# Mutational analysis of a minibinder against a DUF4248 domain-containing protein

An aspartate projects from a helix of the target, a DUF4248 domain-containing protein from Bacteroidales, between a stretch rich in basic residues and a largely nonpolar patch. An 82-residue helical minibinder is modelled across this site. All structures and outcomes described here are computed predictions, not measurements.

Target sequence: MEKQTDFRIRCYGRTELAQLYNPCLTPKAAYRKLIGWIDHYPGLAVRLAELGKLPGSRSYTPAQVREIVEALGEP

Starting binder: LEELVRNLAEGAREIEEEATSDEPVDVEFLESMISIHATVAAHIIERAREAGDEERVRSLRAKVAAWNALFAELLERRRRQQ

Backbone model:
């Protein structure tokens, strides 16, 4: 018997991750908000690009998710 | 460095795809995608400058200018539709 962590570092779809941050928004609206946060957080877009990511791709790797969570906090 | 340039080109294609979709586009979202692309492009150019690779800098600046002209036209079209 146990339970524990509610958020895990793993691969997420772009709307899947976005909705963890904004669960009351539609998938598109949540993703749009996440992209705005990545745009405005200093250095985050560059770090994601160095890990192989630009905006508009359909999913995030575990490494990219880790960078997002470190910058924006856990959802 | 070449991998980053390839990913920048892929990002430009994603922006064009979003800007030309038949769905209503959120102009702010498109602006954010373009802003991210520009920020990453500037970083890549700076890395090329730091390496002393003047031909790559010149080539990248030309490519980025062409992309920015395309993005500006796509944004203008979307703004006219609002």
């Amino acid at each position: 018997m146990e339970k524990q962590t509610d958020f895990r570092i793993r691969c997420y779809g772009r709307t899947e991750l976005a909705q963890l941050y904004n669960p009351c928004l539609t998938p598109k609206a949540a993703y749009r908000k996440l992209i705005g946060w990545i745009d405005h957080y200093p250095g985050l877009a560059v770090r994601l690009a160095e890990l192989g990511k630009l905006p508009g791709s359909r999913s995030y790797t575990p490494a990219q998710v880790r960078e997002i969570v470190e910058a924006l906090g856990e959802p | 460095l070449e991998e980053l340039v390839r990913n920048l080109a892929e990002g430009a294609r994603e922006i064009e795809e979003e800007a030309t979709s038949d769905e209503p586009v959120d102009v702010e979202f498109l602006e954010s995608m373009i802003s991210i692309h520009a920020t990453v492009a500037a970083h890549i150019i700076e890395r090329a400058r730091e390496a002393g690779d003047e031909e790559r800098v010149r080539s990248l600046r030309a490519k980025v200018a062409a992309w920015n002209a395309l993005f500006a036209e796509l944004l203008e079209r979307r703004r006219r539709q609002q």

Initially, the binder's second helix sets F29 against target Y31, R32 and I35, and places S32, S35 and I36 around the aspartate, D39. Further along, binder V40 meets target A45 and A49, while binder H43 and R47 engage target E50. The first helix and the following loop add further contacts. Each step mutates the parent sequence, meaning the best design so far, and is compared with it.

1. In the L4Y/L8Y variant, predicted binding is weaker than in the parent sequence. In the first helix, L4 rests against target E50 and L8 grazes target L54. Y4 moves to L54, while Y8 finds no lasting partner, so the larger rings appear to displace contacts without extending the interface. Neither is kept.

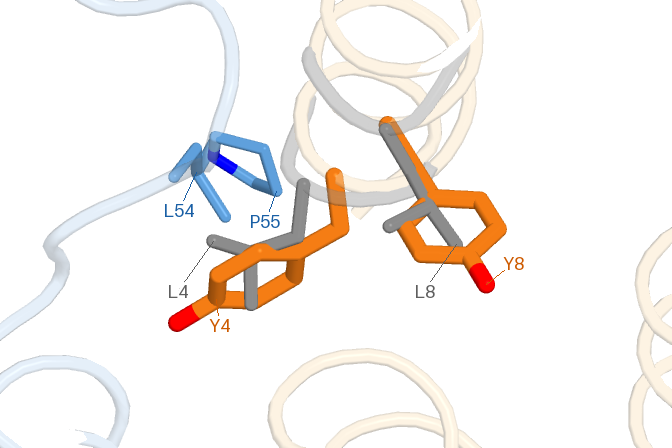
L4Y and L8Y near target L54 and P55, with the old binder laid onto the new pose, old side chains in gray, new ones in orange and target residues in blue. Here and below, any dashes link polar atoms that lie close in one sampled model; the text goes by what most predictions agree on, which may be fewer bonds.

2. Mutant I36Y/V40Y shows greatly diminished predicted binding and is discarded. In the parent sequence, these second-helix residues cover target D39, A45 and A49; with tyrosines, no reliable complex emerges. A surface built partly of alanines lets a helix approach closely, and may leave too little room for both rings.

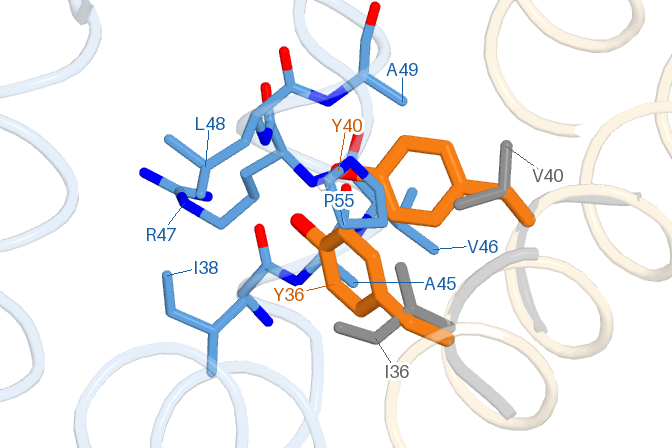
I36Y and V40Y laid onto the earlier pose, near target I38, A45, V46, A49 and P55.

3. Against the target, S32D with R47E makes for a worse predicted binder. The first mutation turns a neutral neighbour of target D39 into another acid, and the second replaces a salt bridge to target E50 with a like-charged pair. Repulsion is the likely cause, although its share at each site is unknown. The parent sequence stands.

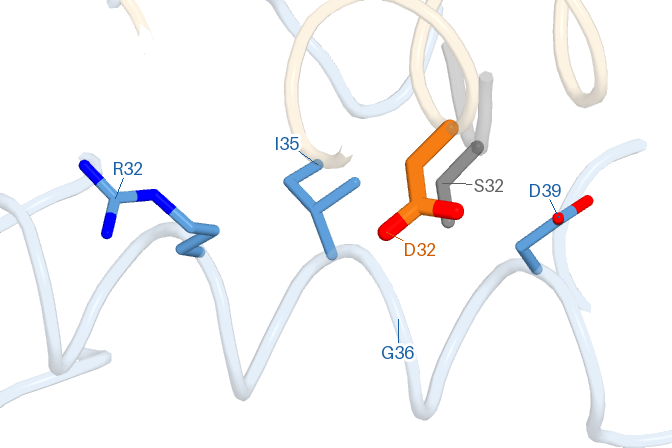
S32D beside target R32, I35, G36 and D39.

4. Under M33T and I36H, modelled binding is worse, and both are dropped. T33 hydrogen bonds to target Y31, where methionine had no stable contact. H36 hydrogen bonds to target D39 and exchanges A45 for I35 and P55. The binder shifts, gaining first-helix contacts but losing its E23 salt bridge to target K28 and the packing of its D26 and F29 against target R32. The new bonds apparently fail to repay the rearrangement.

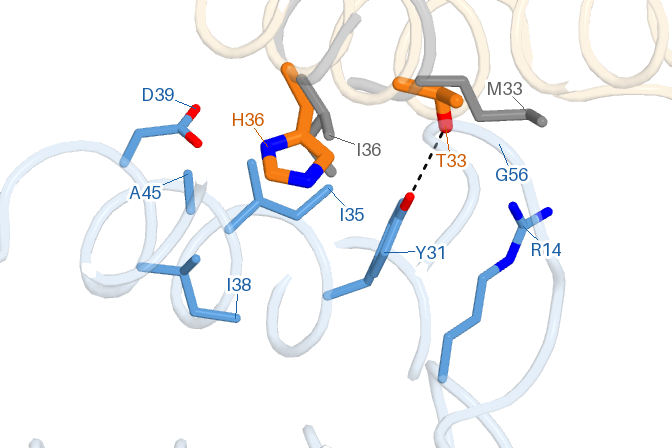
M33T and I36H near target Y31, I35, D39 and A45, with the old binder laid onto the new pose.

5. Should S35R and E55A be adopted, the target is expected to be held about as tightly. R35 converts the serine's hydrogen bond with target D39 into a salt bridge, while position 55, in the third helix, stays out of contact. Binder E14 and E18 also gain salt bridges to target R58 and R32, respectively. These contacts do not explain the lack of improvement, and the parent sequence is retained.

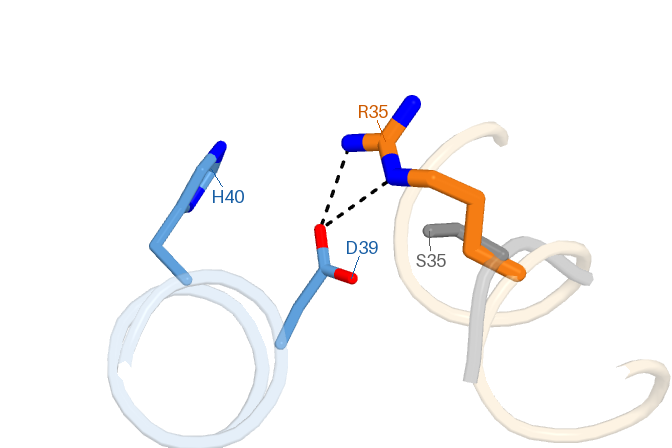
S35R beside target D39 and H40.

6. As far as predicted binding goes, the combination of E23Q, F29M and V40F is detrimental. Q23 forfeits the salt bridge to target K28, and M29 loses target Y31. F40 keeps target A45 and A49 and extends to K53 and P55, and binder T39 gains packing, but binder H43 and R47 both release target E50. Lost polar contacts may outweigh the added packing. None of the mutations is carried forward.

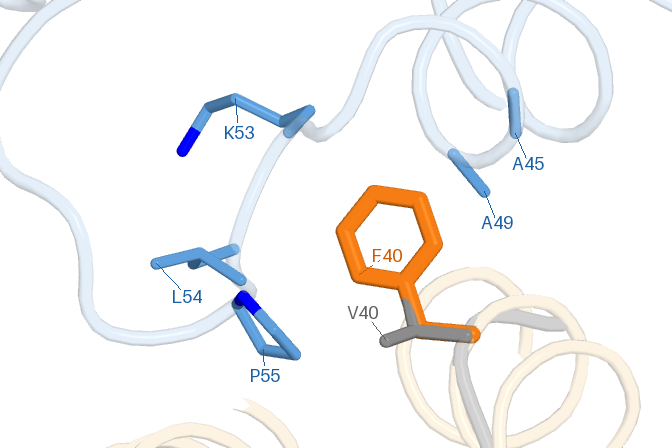
V40F among target A45, A49, K53, L54 and P55, with the old binder laid onto the new pose.

7. In the L4W/I36Y variant, the computed association is far weaker than in the parent sequence, which remains in place. L4 had touched target E50, and I36 target D39 and A45, but the variant cannot be positioned with confidence. Its sharing I36Y with step 2 points to crowding at that position, though neither step isolates the mutation.

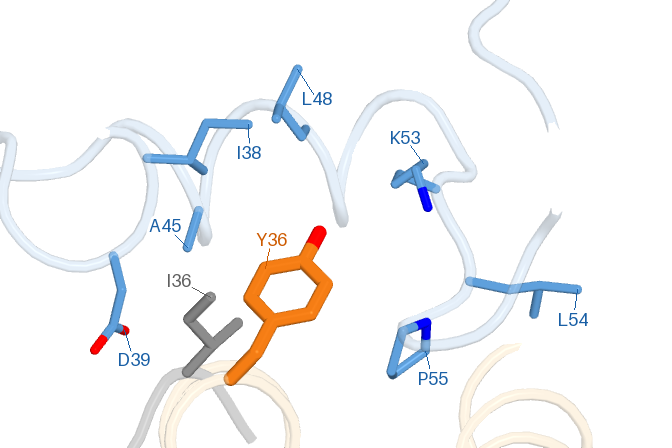
I36Y among target I38, D39, A45, L54 and P55.

8. Mutant L8K/R47L has sharply diminished predicted binding and is set aside. Leucine cannot reproduce the salt bridge from binder R47 to target E50, and lysine brings a charge to a position that lightly brushed the nonpolar target L54. Either could be costly, but the modelled arrangement is too uncertain to supply new contacts.

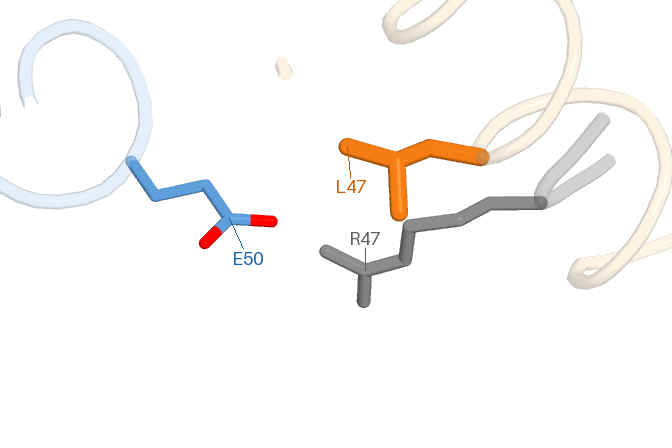
R47L beside target E50.

9. Against the target, E23L with S32M makes for a much worse binder in the prediction, and neither is kept. No dependable binding mode is found. L23 lacks the charge that paired with target K28, while methionine may be too long for the space serine occupied against target D39.

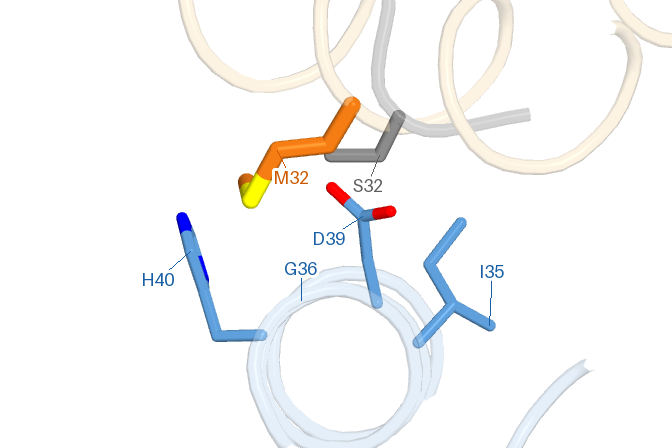
S32M near target I35, G36, D39 and H40.

10. Under E14D and I36V, predicted binding is far worse, leaving the parent sequence unchanged. Each mutation removes just one carbon, from E14 against target G56 and from I36 against target D39 and A45, yet the complex becomes poorly defined. Valine may underfill the isoleucine's space, although the old contacts hardly account for so large a loss.

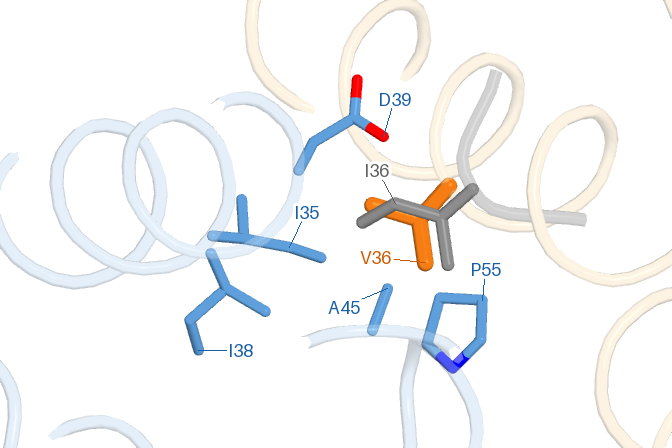
I36V near target I35, I38, D39, A45 and P55.

11. With S35R and T39E adopted, the target is predicted to be held far more tightly, and this variant becomes the parent sequence. R35 again replaces a hydrogen bond to target D39 with a salt bridge. Binder E39 lies against target V46, which threonine scarcely reached, presumably using the methylene groups of its longer side chain. Since S35R with E55A was neutral, the gain may depend on T39E or on the pairing, but neither mutation is tested alone.

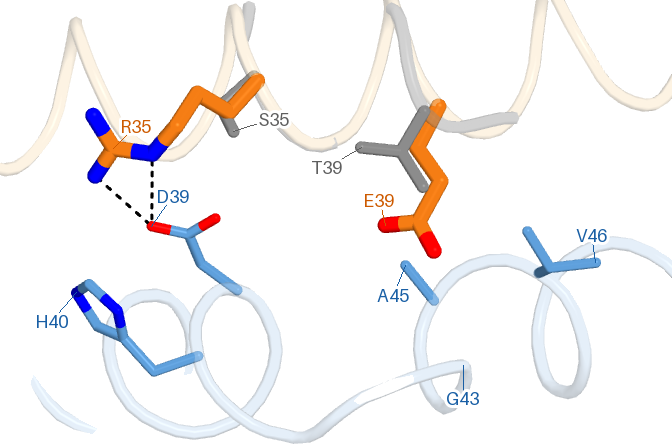
S35R and T39E near target D39, H40, G43, A45 and V46.

12. For modelled binding, F29Y with I36E is severely detrimental and is not retained. F29 had lain against target Y31, R32 and I35, and I36 against target D39 and A45; the variant has no trustworthy placement. A glutamate in that partly nonpolar setting, next to an aspartate, is a plausible cause, though the added hydroxyl at position 29 could contribute.

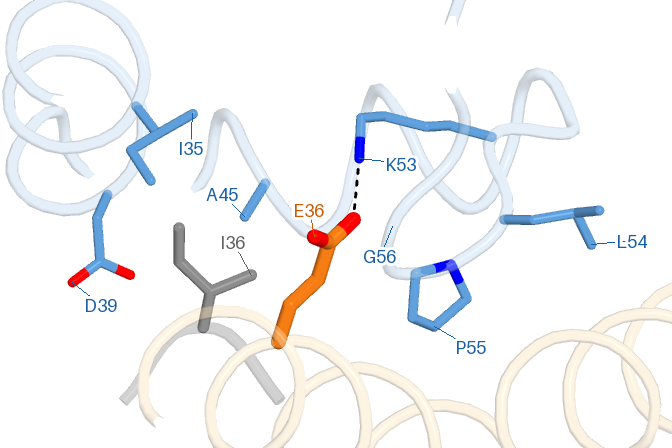
I36E among target I35, D39, A45, L54 and P55.

13. In the D22P/F29I/W67R variant, predicted binding is stronger, and all three mutations enter the parent sequence. I29 keeps target Y31 and R32 but gives up I35, while binder positions 22 and 67 have no persistent target contact before or after. The first helix gains contacts with target A49 and S57, whereas salt bridges to target R14 and K28 disappear, as does the contact of binder V40 with target A45. Proline may stiffen the loop, but the contacts single out no cause.

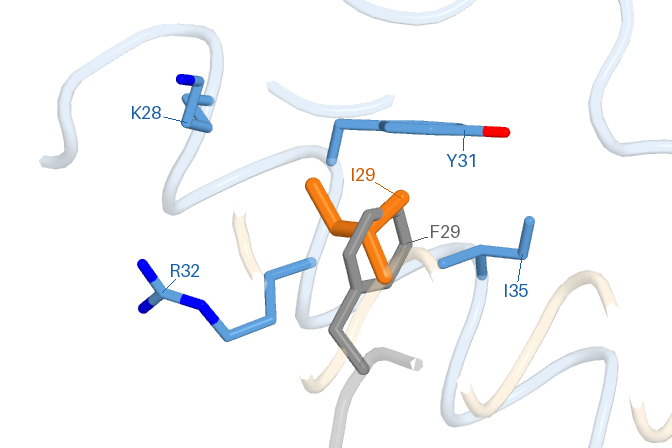
F29I beside target K28, Y31, R32 and I35.

14. Mutant G11A/E46R shows diminished computed binding and is rejected. A11 settles against target L54, which glycine only skimmed, and binder position 46 remains off the interface. Meanwhile, binder I36 loses target L54, M33 loses target G56, and E14 loses its hydrogen bond to target S57. The added methyl group may hold this target loop away from its other partners.

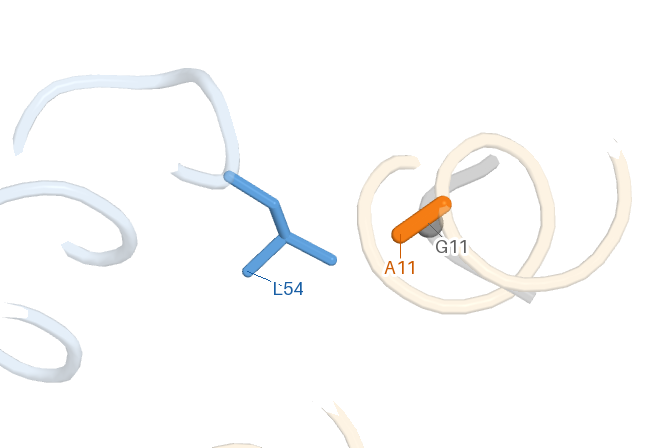
G11A beside target L54.

15. Against the target, E14D with E46R makes for a better predicted binder, which becomes the parent sequence. D14 trades the glutamate's hydrogen bond and packing at target S57 for contact with G56, while binder R46 again has no steady partner. That exchange does not obviously explain the gain. The result does suggest that G11A was the liability in step 14 and, less directly because the background differs, that I36V was in step 10.

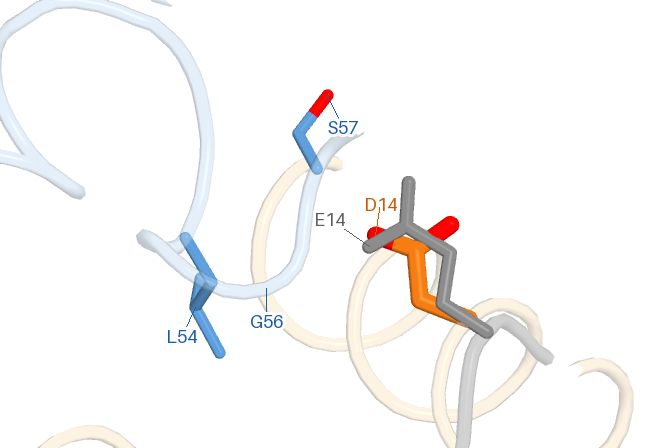
E14D near target L54, G56 and S57.

16. Under E18Q and R35Y, binding is predicted to be far worse, and both are discarded. Q18 makes only glancing contact with target R14, where glutamate formed a salt bridge, and Y35 still touches target D39 but cannot balance its charge. Hydrogen bonds from binder N7 to target A49 and from the binder P24 backbone to target K28 also vanish. Removing both charge pairs seems to loosen the wider interface.

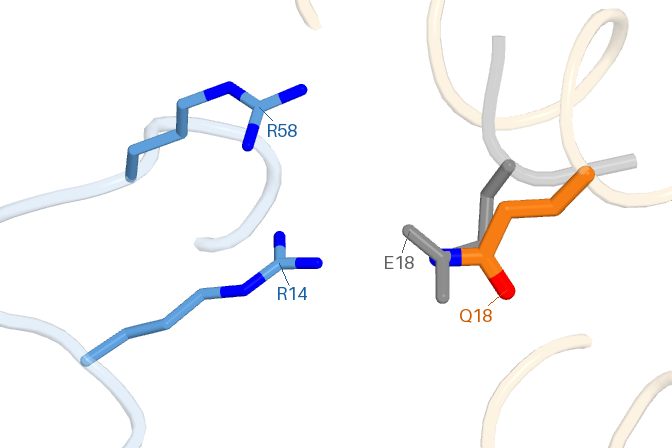
E18Q near target R14 and R58.

The best design is that of step 15, which carries E14D, D22P, F29I, S35R, T39E, E46R and W67R. Its complex is confidently modelled, and its predicted binding is far better than that of the starting binder.

Final binder: LEELVRNLAEGARDIEEEATSPEPVDVEILESMIRIHAEVAAHIIRRAREAGDEERVRSLRAKVAARNALFAELLERRRRQQ

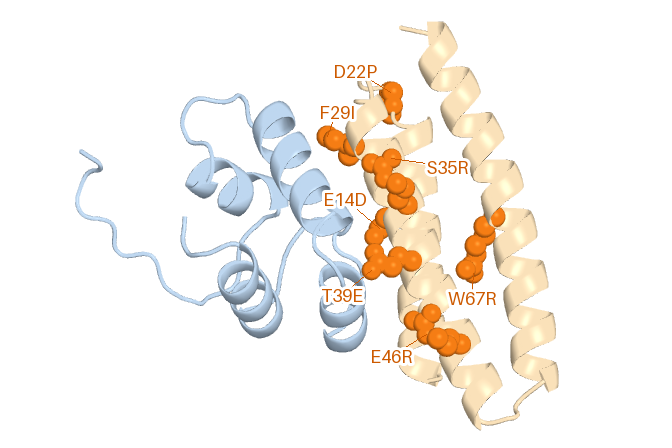
The whole final complex, with the target in pale blue, the binder in pale orange and side chains that differ from the start as orange spheres.

The predictions favor a second helix that combines aliphatic packing with complementary charge. Binder I36 and V40 cover the patch formed by target I35, A45, V46, A49, L54 and P55, with binder I29 against target Y31 and R32. Target D39 is best served by a small hydrogen-bonding residue at binder position 32 and arginine at 35, accompanied by a glutamate at 39 that reaches target V46. Target E50 pairs with binder H43 and R47. Around this core, binder L4 and N7 meet the region around target A49, glycine at 11 appears to leave room for target L54, and binder D14 touches target G56. Acids at binder positions 18 and 26 match target R14 and R32.

The predictions disfavor acids at binder positions 32 and 47, aromatic rings at 4 and 40, and loss of the salt bridges to target R14, D39 and E50 made by binder E18, R35 and R47. These preferences are inferred from combined mutations. The most consistent is to keep isoleucine at 36, since every variant replacing it, whether with a larger, smaller, polar or charged residue, is predicted to bind more weakly.